Substitutions in a nanobody directed at a bacterial DUF4258 domain-containing protein

The site on this bacterial DUF4258 domain-containing protein posed a mixed chemical problem: nonpolar side chains on its strands lay among charged residues and exposed backbone groups. A binder had to cover the former without leaving the latter cut off from both water and a polar partner. All structures and binding effects described here were predicted by computation, not measured.

Target sequence: MGEFEFSRHAFKRAVERNISEIEIRAAGAHARIIEDYPDDKYSPSCLLLGFTEQRRPLHLQVSCADSALVKIITLYEPDSNKWIDSSRRR

Starting nanobody (VHH) sequence: DVQLVESGGGLVQPGGSLRLSCAASGRISSSDPMGWFRQAPGKEREFVVAINANGITRDAVSLEGRFTISRDNAKNTVYLQINSLRPEDTAVYYCASGKTNSLGLLKELSAMDYWGQGTLVTVSS

Structure prediction before any mutation:
């Protein structure tokens, strides 16, 4: 069973954006990769789309490094003015 | 030892849907990364979709979201749901299992340690 690791930055962003740990775990459990960032300066990363139990969409940016743990770098609720179906950029 | 057994292949009409199954046995854990690959006649085997230990999925962008992986941990089985079938989807579909949880490696043939025998999907027209 895979686990998520949260950076201090990701926890701070979750609090600022009113995203609970329960919501993050629910969204991450069935998340789909929607973008790759192989040239991320610190390490390769990916953008995930997942949904809370109440169907709130969340984007989770995570490390794509070869690791047993998936590290959440940052997160937010996607802006519908910038994203189609929460998954493709307008 | 370790076995992956695909089933559900067959002849389907364009626009149709099909669900493939892959039953895992042996030392393959329900939390091991698993994926689906396919090989059309005269072409190289290519990535279709995969799921890692966390339940995070990756699909090939060129397939436009028509292919969905899911897992039933109680049955140690993964499924491939194929929708809006097209003649170019005709291929042998292979189930594969690996140990690496890296999201960057889920799409790589080299990250898979075990392969099934394949199941043929033919989209007639």
């Amino acid at each position: 069973m895979g686990e998520f690791e949260f950076s201090r930055h990701a926890f701070k962003r979750a609090v600022e954006r009113n995203i609970s740990e329960i919501e993050i775990r629910a969204a991450g459990a069935h998340a789909r990769i929607i973008e790759d960032y192989p040239d991320d300066k610190y390490s390769p990363s990916c953008l995930l789309l997942g949904f809370t139990e109440q169907r709130r969409p969340l984007h989770l940016q995570v490390s794509c490094a070869d690791s047993a743990l998936v590290k959440i770098i940052t997160l937010y609720e996607p802006d519908s003015n910038k994203w189609i179906d929460s998954s493709r950029r307008r | 030892d370790v076995q992956l057994v695909e089933s559900g292949g067959g002849l389907v009409q364009p626009g149709g849907s099909l669900r493939l199954s892959c039953a895992a046995s042996g030392r393959i854990s329900s939390s091991d990364p698993m994926g689906w690959f396919r090989q059309a006649p005269g072409k190289e085997r290519e990535f279709v979709v995969a799921i890692n230990a966390n339940g995070i999925t990756r699909d090939a962008v060129s397939l436009e979201g028509r292919f969905t992986i899911s897992r039933d941990n109680a049955k140690n089985t993964v499924y491939l749901q194929i929708n809006s079938l097209r003649p170019e989807d005709t291929a042998v579909y292979y189930c594969a299992s690996g140990k690496t949880n890296s999201l960057g490696l889920l799409k790589e043939l080299s990250a898979m340690d075990y392969w099934g025998q394949g199941t043929l999907v033919t989209v007639s027209s």

Residues are numbered sequentially along each chain, not by an antibody scheme. The starting binder used two loops: CDR2 met the target's N-terminal residues and the strand around I33, while CDR3 reached target I33, C64 and D66. Each design was made from the current lead and compared with it, and a substitution was kept only where stated.

1. L to H at position 103, in CDR3, ranked far worse than the starting design. The leucine had rested against target I33 and C64, whereas the histidine design had no reliable predicted placement. A polar ring probably suited this nonpolar patch poorly.

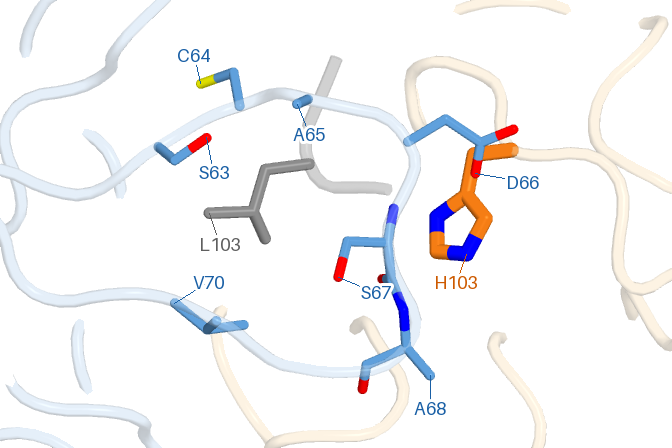
L to H at position 103 is overlaid on the earlier pose near target S63 to A68 and V70, with the old side chain gray, the new one orange and target residues blue. Each close-up shows one of several predicted models, with close polar atoms joined by dashes; the text counts only contacts that most of the models share.

2. G to A at position 104, in CDR3, came out behind in the prediction. Glycine had only grazed target C64. The binder now adopted a different pose, with alanine against target Y37 and a backbone hydrogen bond to R89, suggesting that the original arrangement did not readily accept a methyl group.

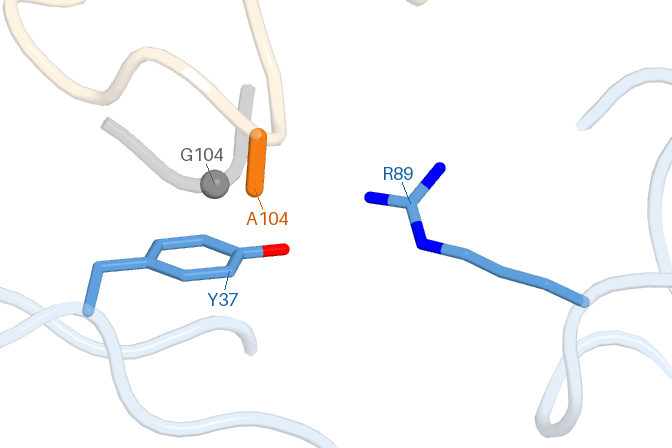
G to A at position 104 is shown with target Y37 and R89, the old binder overlaid on the new pose.

3. N to L at position 54, in CDR2, ranked better and became the current lead. Asparagine had hydrogen-bonded to the backbone of target G2 and E3 and touched G2, F4 and V70, while leucine lay against E3 alone. Binder L103 gained contact with target C46, but binder I56 lost F4 and V70, and S102 lost its bond to the C64 backbone. These changes, mostly losses, did not explain the improvement.

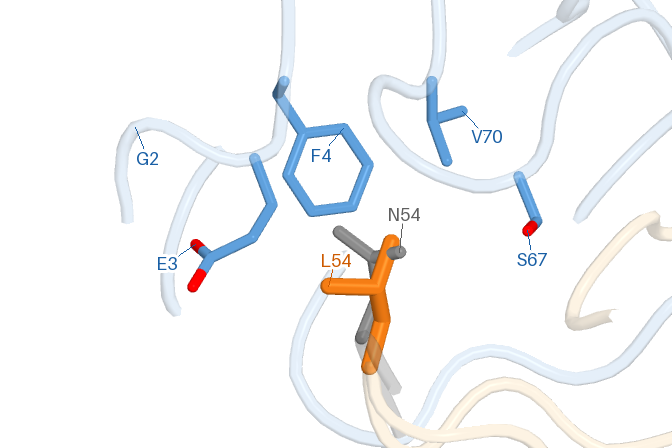
N to L at position 54 is shown with target G2, E3, F4, S67 and V70.

4. With L to P at position 103, the design fell far behind in the prediction. Leucine had contacted target I33 and C46 in the current lead, and no dependable complex emerged with proline. Its ring may have both shortened the side chain's reach and distorted the loop.

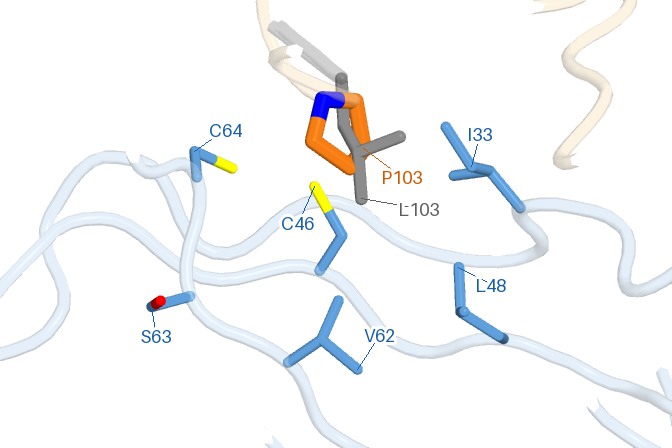
L to P at position 103 is shown among target I33, C46, L48 and V62 to C64.

5. L to R at position 54 ranked far worse. Leucine had lain against target E3, but arginine left the binder's placement uncertain despite offering an opposite charge. A long, charged group may have been hard to accommodate near target F4 and V70.

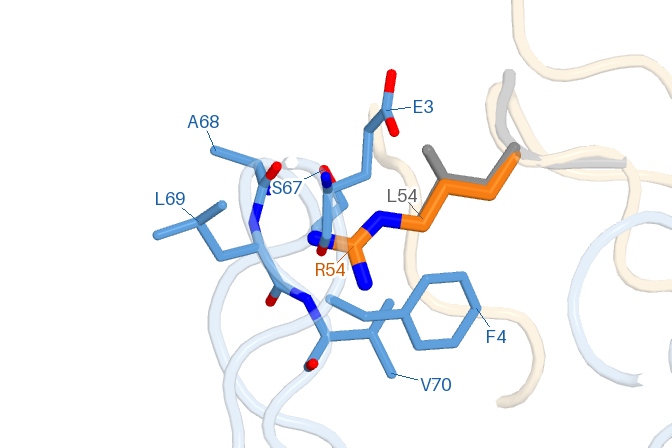
L to R at position 54 is overlaid on the earlier pose near target E3, F4 and S67 to V70.

6. L to G at position 103 came out far behind. Removing the side chain that met target I33 and C46 left no credible pose, consistent with a need for nonpolar bulk there.

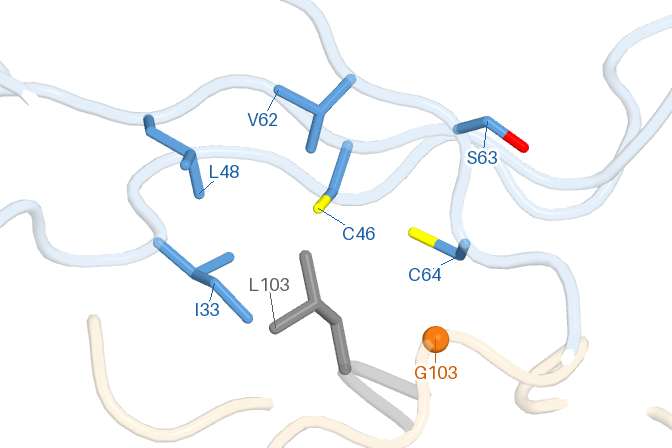
L to G at position 103 is shown beside target I33, C46, L48 and V62 to C64.

7. G to Y at position 55, in CDR2, ranked about level with the current lead and was not kept. Glycine had skimmed target A29, H30 and A31, and tyrosine settled against H30. There was evidently room for a ring, but its contact brought no clear predicted benefit.

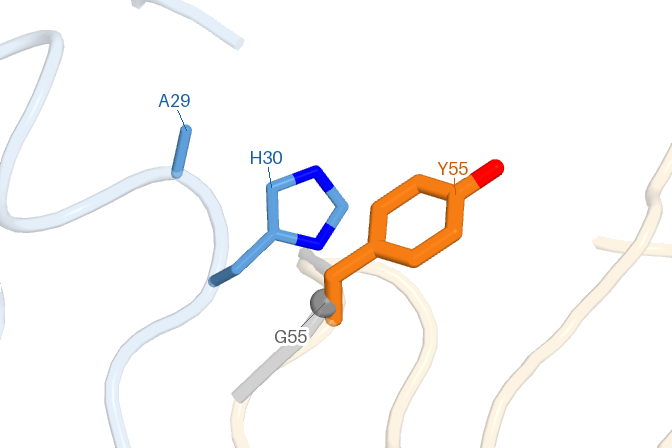
G to Y at position 55 is shown with target A29 and H30.

8. The design carrying L to W at position 103 ranked worse. Tryptophan retained the contacts with target I33 and C46 and added L48, V62, C64 and V70. Wider coverage did not help, perhaps because the large, rigid ring fitted the patch less comfortably than leucine.

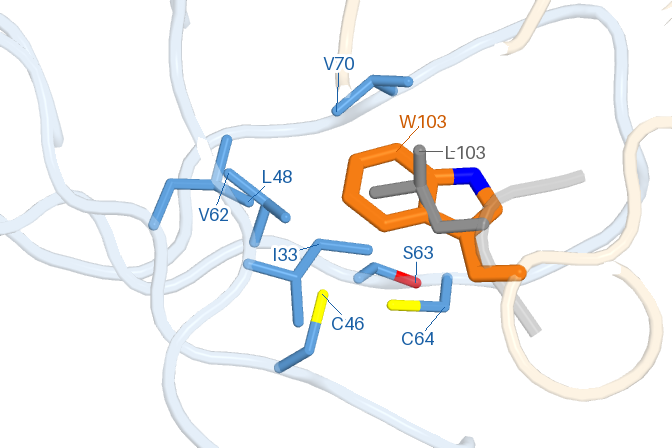
L to W at position 103 is shown among target I33, C46, L48, V62 to C64 and V70.

9. T to G at position 57, in CDR2, ranked far worse. Threonine had formed backbone-to-backbone hydrogen bonds with target A31 and I33, and the glycine design could not be placed with confidence. Glycine can make the same bonds, so its flexibility probably undermined the strand-like shape that presented them.

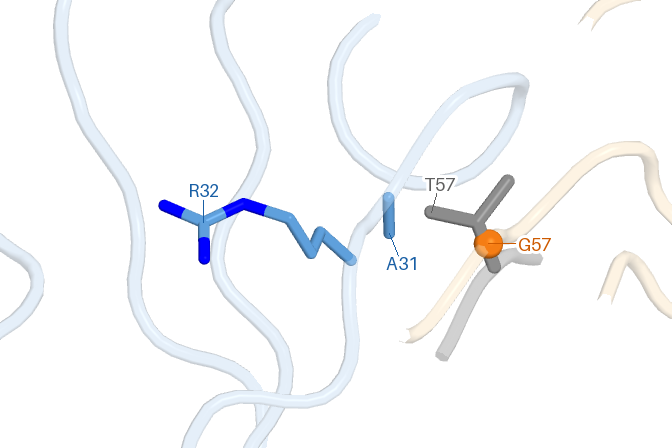
T to G at position 57 is overlaid on the earlier pose beside target A31 and R32.

10. L to V at position 103 came out behind in the prediction. Valine still touched target I33 and C46 and also met C64, so lost contacts were not an explanation. Its shorter, beta-branched side chain may have filled the space less well.

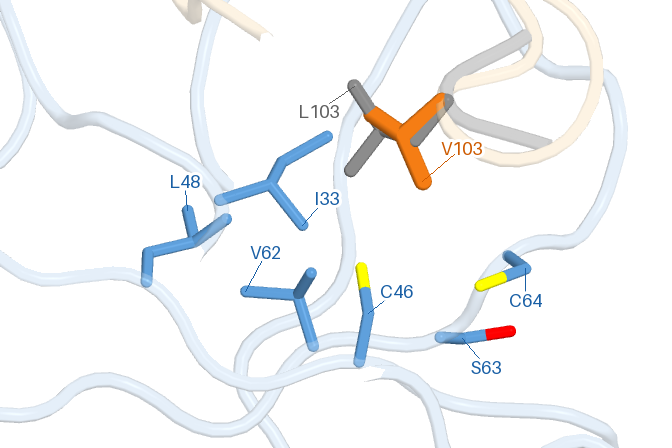
L to V at position 103 is shown with target I33, C46, L48 and V62 to C64.

11. I to F at position 56, in CDR2, put the design far behind. Isoleucine had nestled against target A31, I33 and L48, while phenylalanine gave no well-defined complex. Both are nonpolar, which pointed to size or shape as the likely cause.

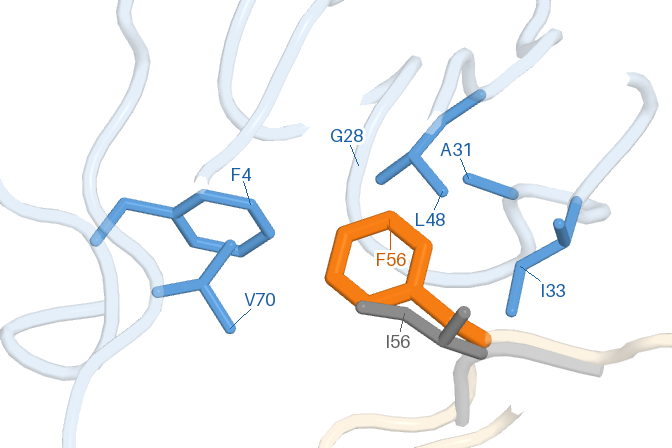
I to F at position 56 is overlaid on the earlier pose among target F4, G28, A31, I33, L48 and V70.

12. D to P at position 59, in CDR2, ranked far worse. Aspartate had formed a salt bridge with target R32, and with proline the pose was unresolved. Loss of the charge, a constrained backbone or both could have been responsible.

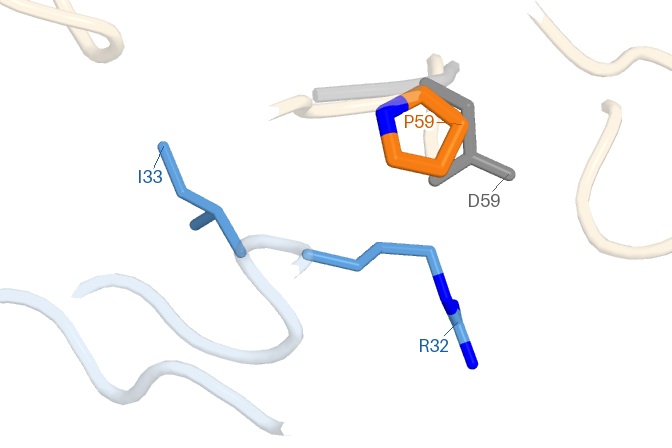
D to P at position 59 is overlaid on the earlier pose beside target R32 and I33.

13. N to G at position 101, in CDR3, came out far behind in the prediction. Asparagine had made a backbone hydrogen bond to target S67, whereas glycine yielded no trustworthy placement. Added flexibility may have loosened this part of the loop.

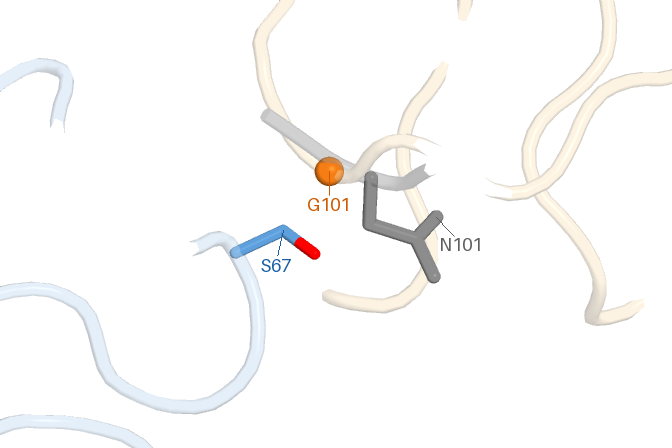
N to G at position 101 is overlaid on the earlier pose beside target S67.

14. N to R at position 101 came out ahead and was carried forward. The backbone hydrogen bond moved from target S67 to D66, arginine lay along S67 and A68, and binder S102 regained its bond to the target C64 backbone. No salt bridge appeared, so the gain plausibly reflected better seating against this target loop.

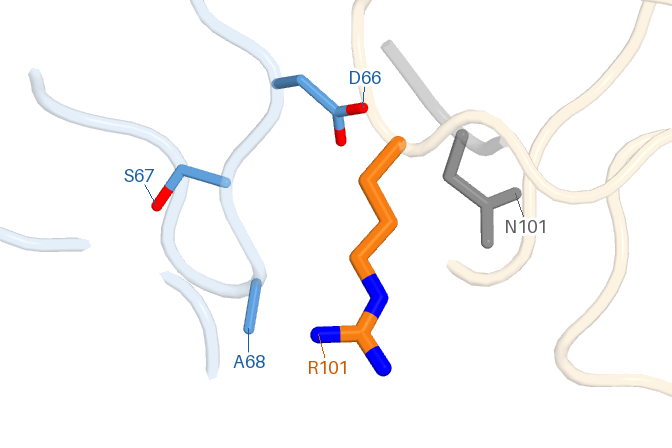
N to R at position 101 is shown with target D66, S67 and A68.

15. S to N at position 102, in CDR3, ranked better and joined the current lead. Asparagine preserved serine's hydrogen bond to the target C64 backbone and its contact with D66, and it also leaned against C64. The larger polar side chain apparently added surface contact without sacrificing the bond.

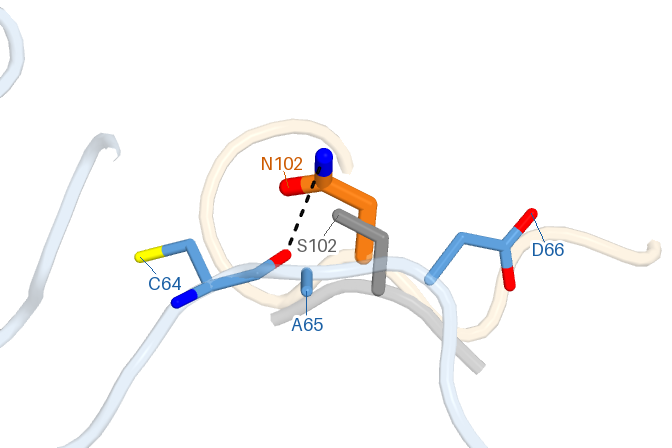
S to N at position 102 is shown with target C64, A65 and D66.

16. L to E at position 103 ranked far worse. Glutamate touched target I33, as leucine had in the current lead, and binder K107 gained a salt bridge with target D36. The cost of placing a carboxylate against a nonpolar patch probably outweighed that new pairing.

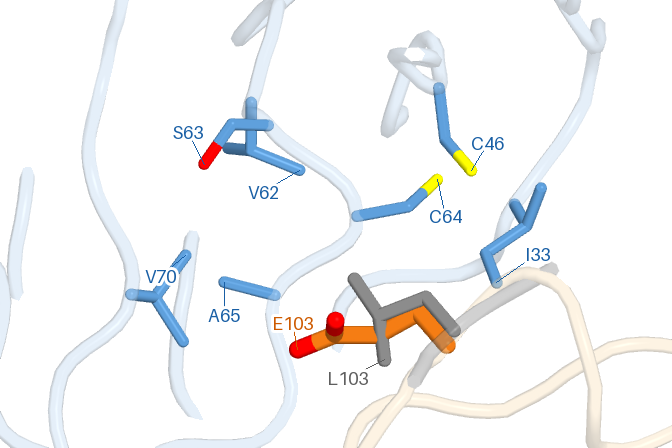
L to E at position 103 is shown among target I33, C46, V62 to A65 and V70.

17. G to N at position 55 came out ahead in the prediction and was kept. Where glycine had only brushed target A29 to A31, asparagine rested on H30. Binder L103 also gained contact and a backbone-to-backbone hydrogen bond with target C64. Because tyrosine had reached H30 without benefit, the adjustment in CDR3 may have mattered more than the local contact.

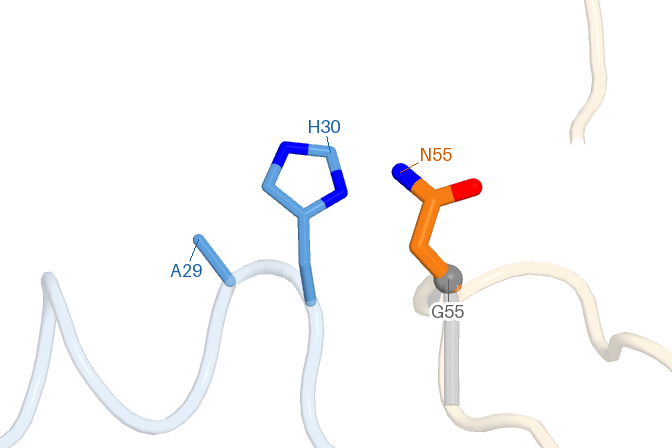
G to N at position 55 is shown with target A29 and H30.

The best design combined N to L at position 54, G to N at position 55, N to R at position 101 and S to N at position 102. It ranked far better than the starting nanobody, and its interface was predicted with confidence.

Final sequence: DVQLVESGGGLVQPGGSLRLSCAASGRISSSDPMGWFRQAPGKEREFVVAINALNITRDAVSLEGRFTISRDNAKNTVYLQINSLRPEDTAVYYCASGKTRNLGLLKELSAMDYWGQGTLVTVSS

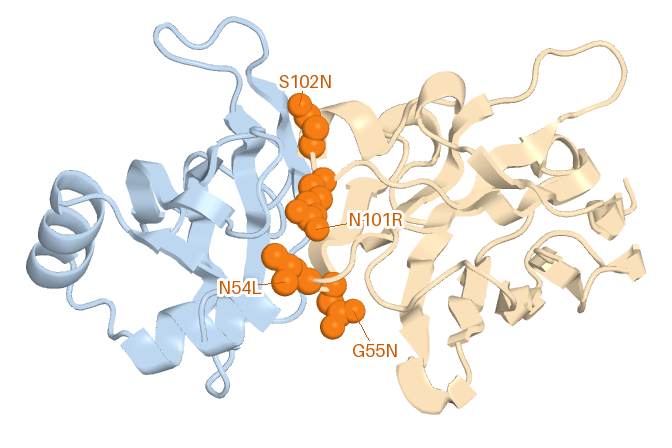
The whole final complex is shown with the target pale blue, the binder pale orange and the side chains that differ from the start as orange spheres.

In CDR2, the predictions favored keeping I56 against target I33 and L48, T57 paired with the backbone of target A31 and I33, and an acidic D59 opposite target R32. Binder R58 contacted target I33 and formed a salt bridge with D36, although it was never varied. Leucine was preferred at position 54, beside target E3, and asparagine at position 55, against target H30.

In CDR3, they favored arginine at position 101 along target D66 and S67, and asparagine at position 102 bonded to the target C64 backbone. Position 103 called for a medium-sized aliphatic side chain against target I33 and C64, with leucine ranking above every smaller, larger, polar or charged replacement tried. Across both loops, the predictions argued against glycine at positions 57, 101 and 103, proline at 59 and 103, aromatic bulk at 56 and 103, arginine at 54, and alanine in place of G104. Additional contacts alone were no assurance of stronger predicted binding.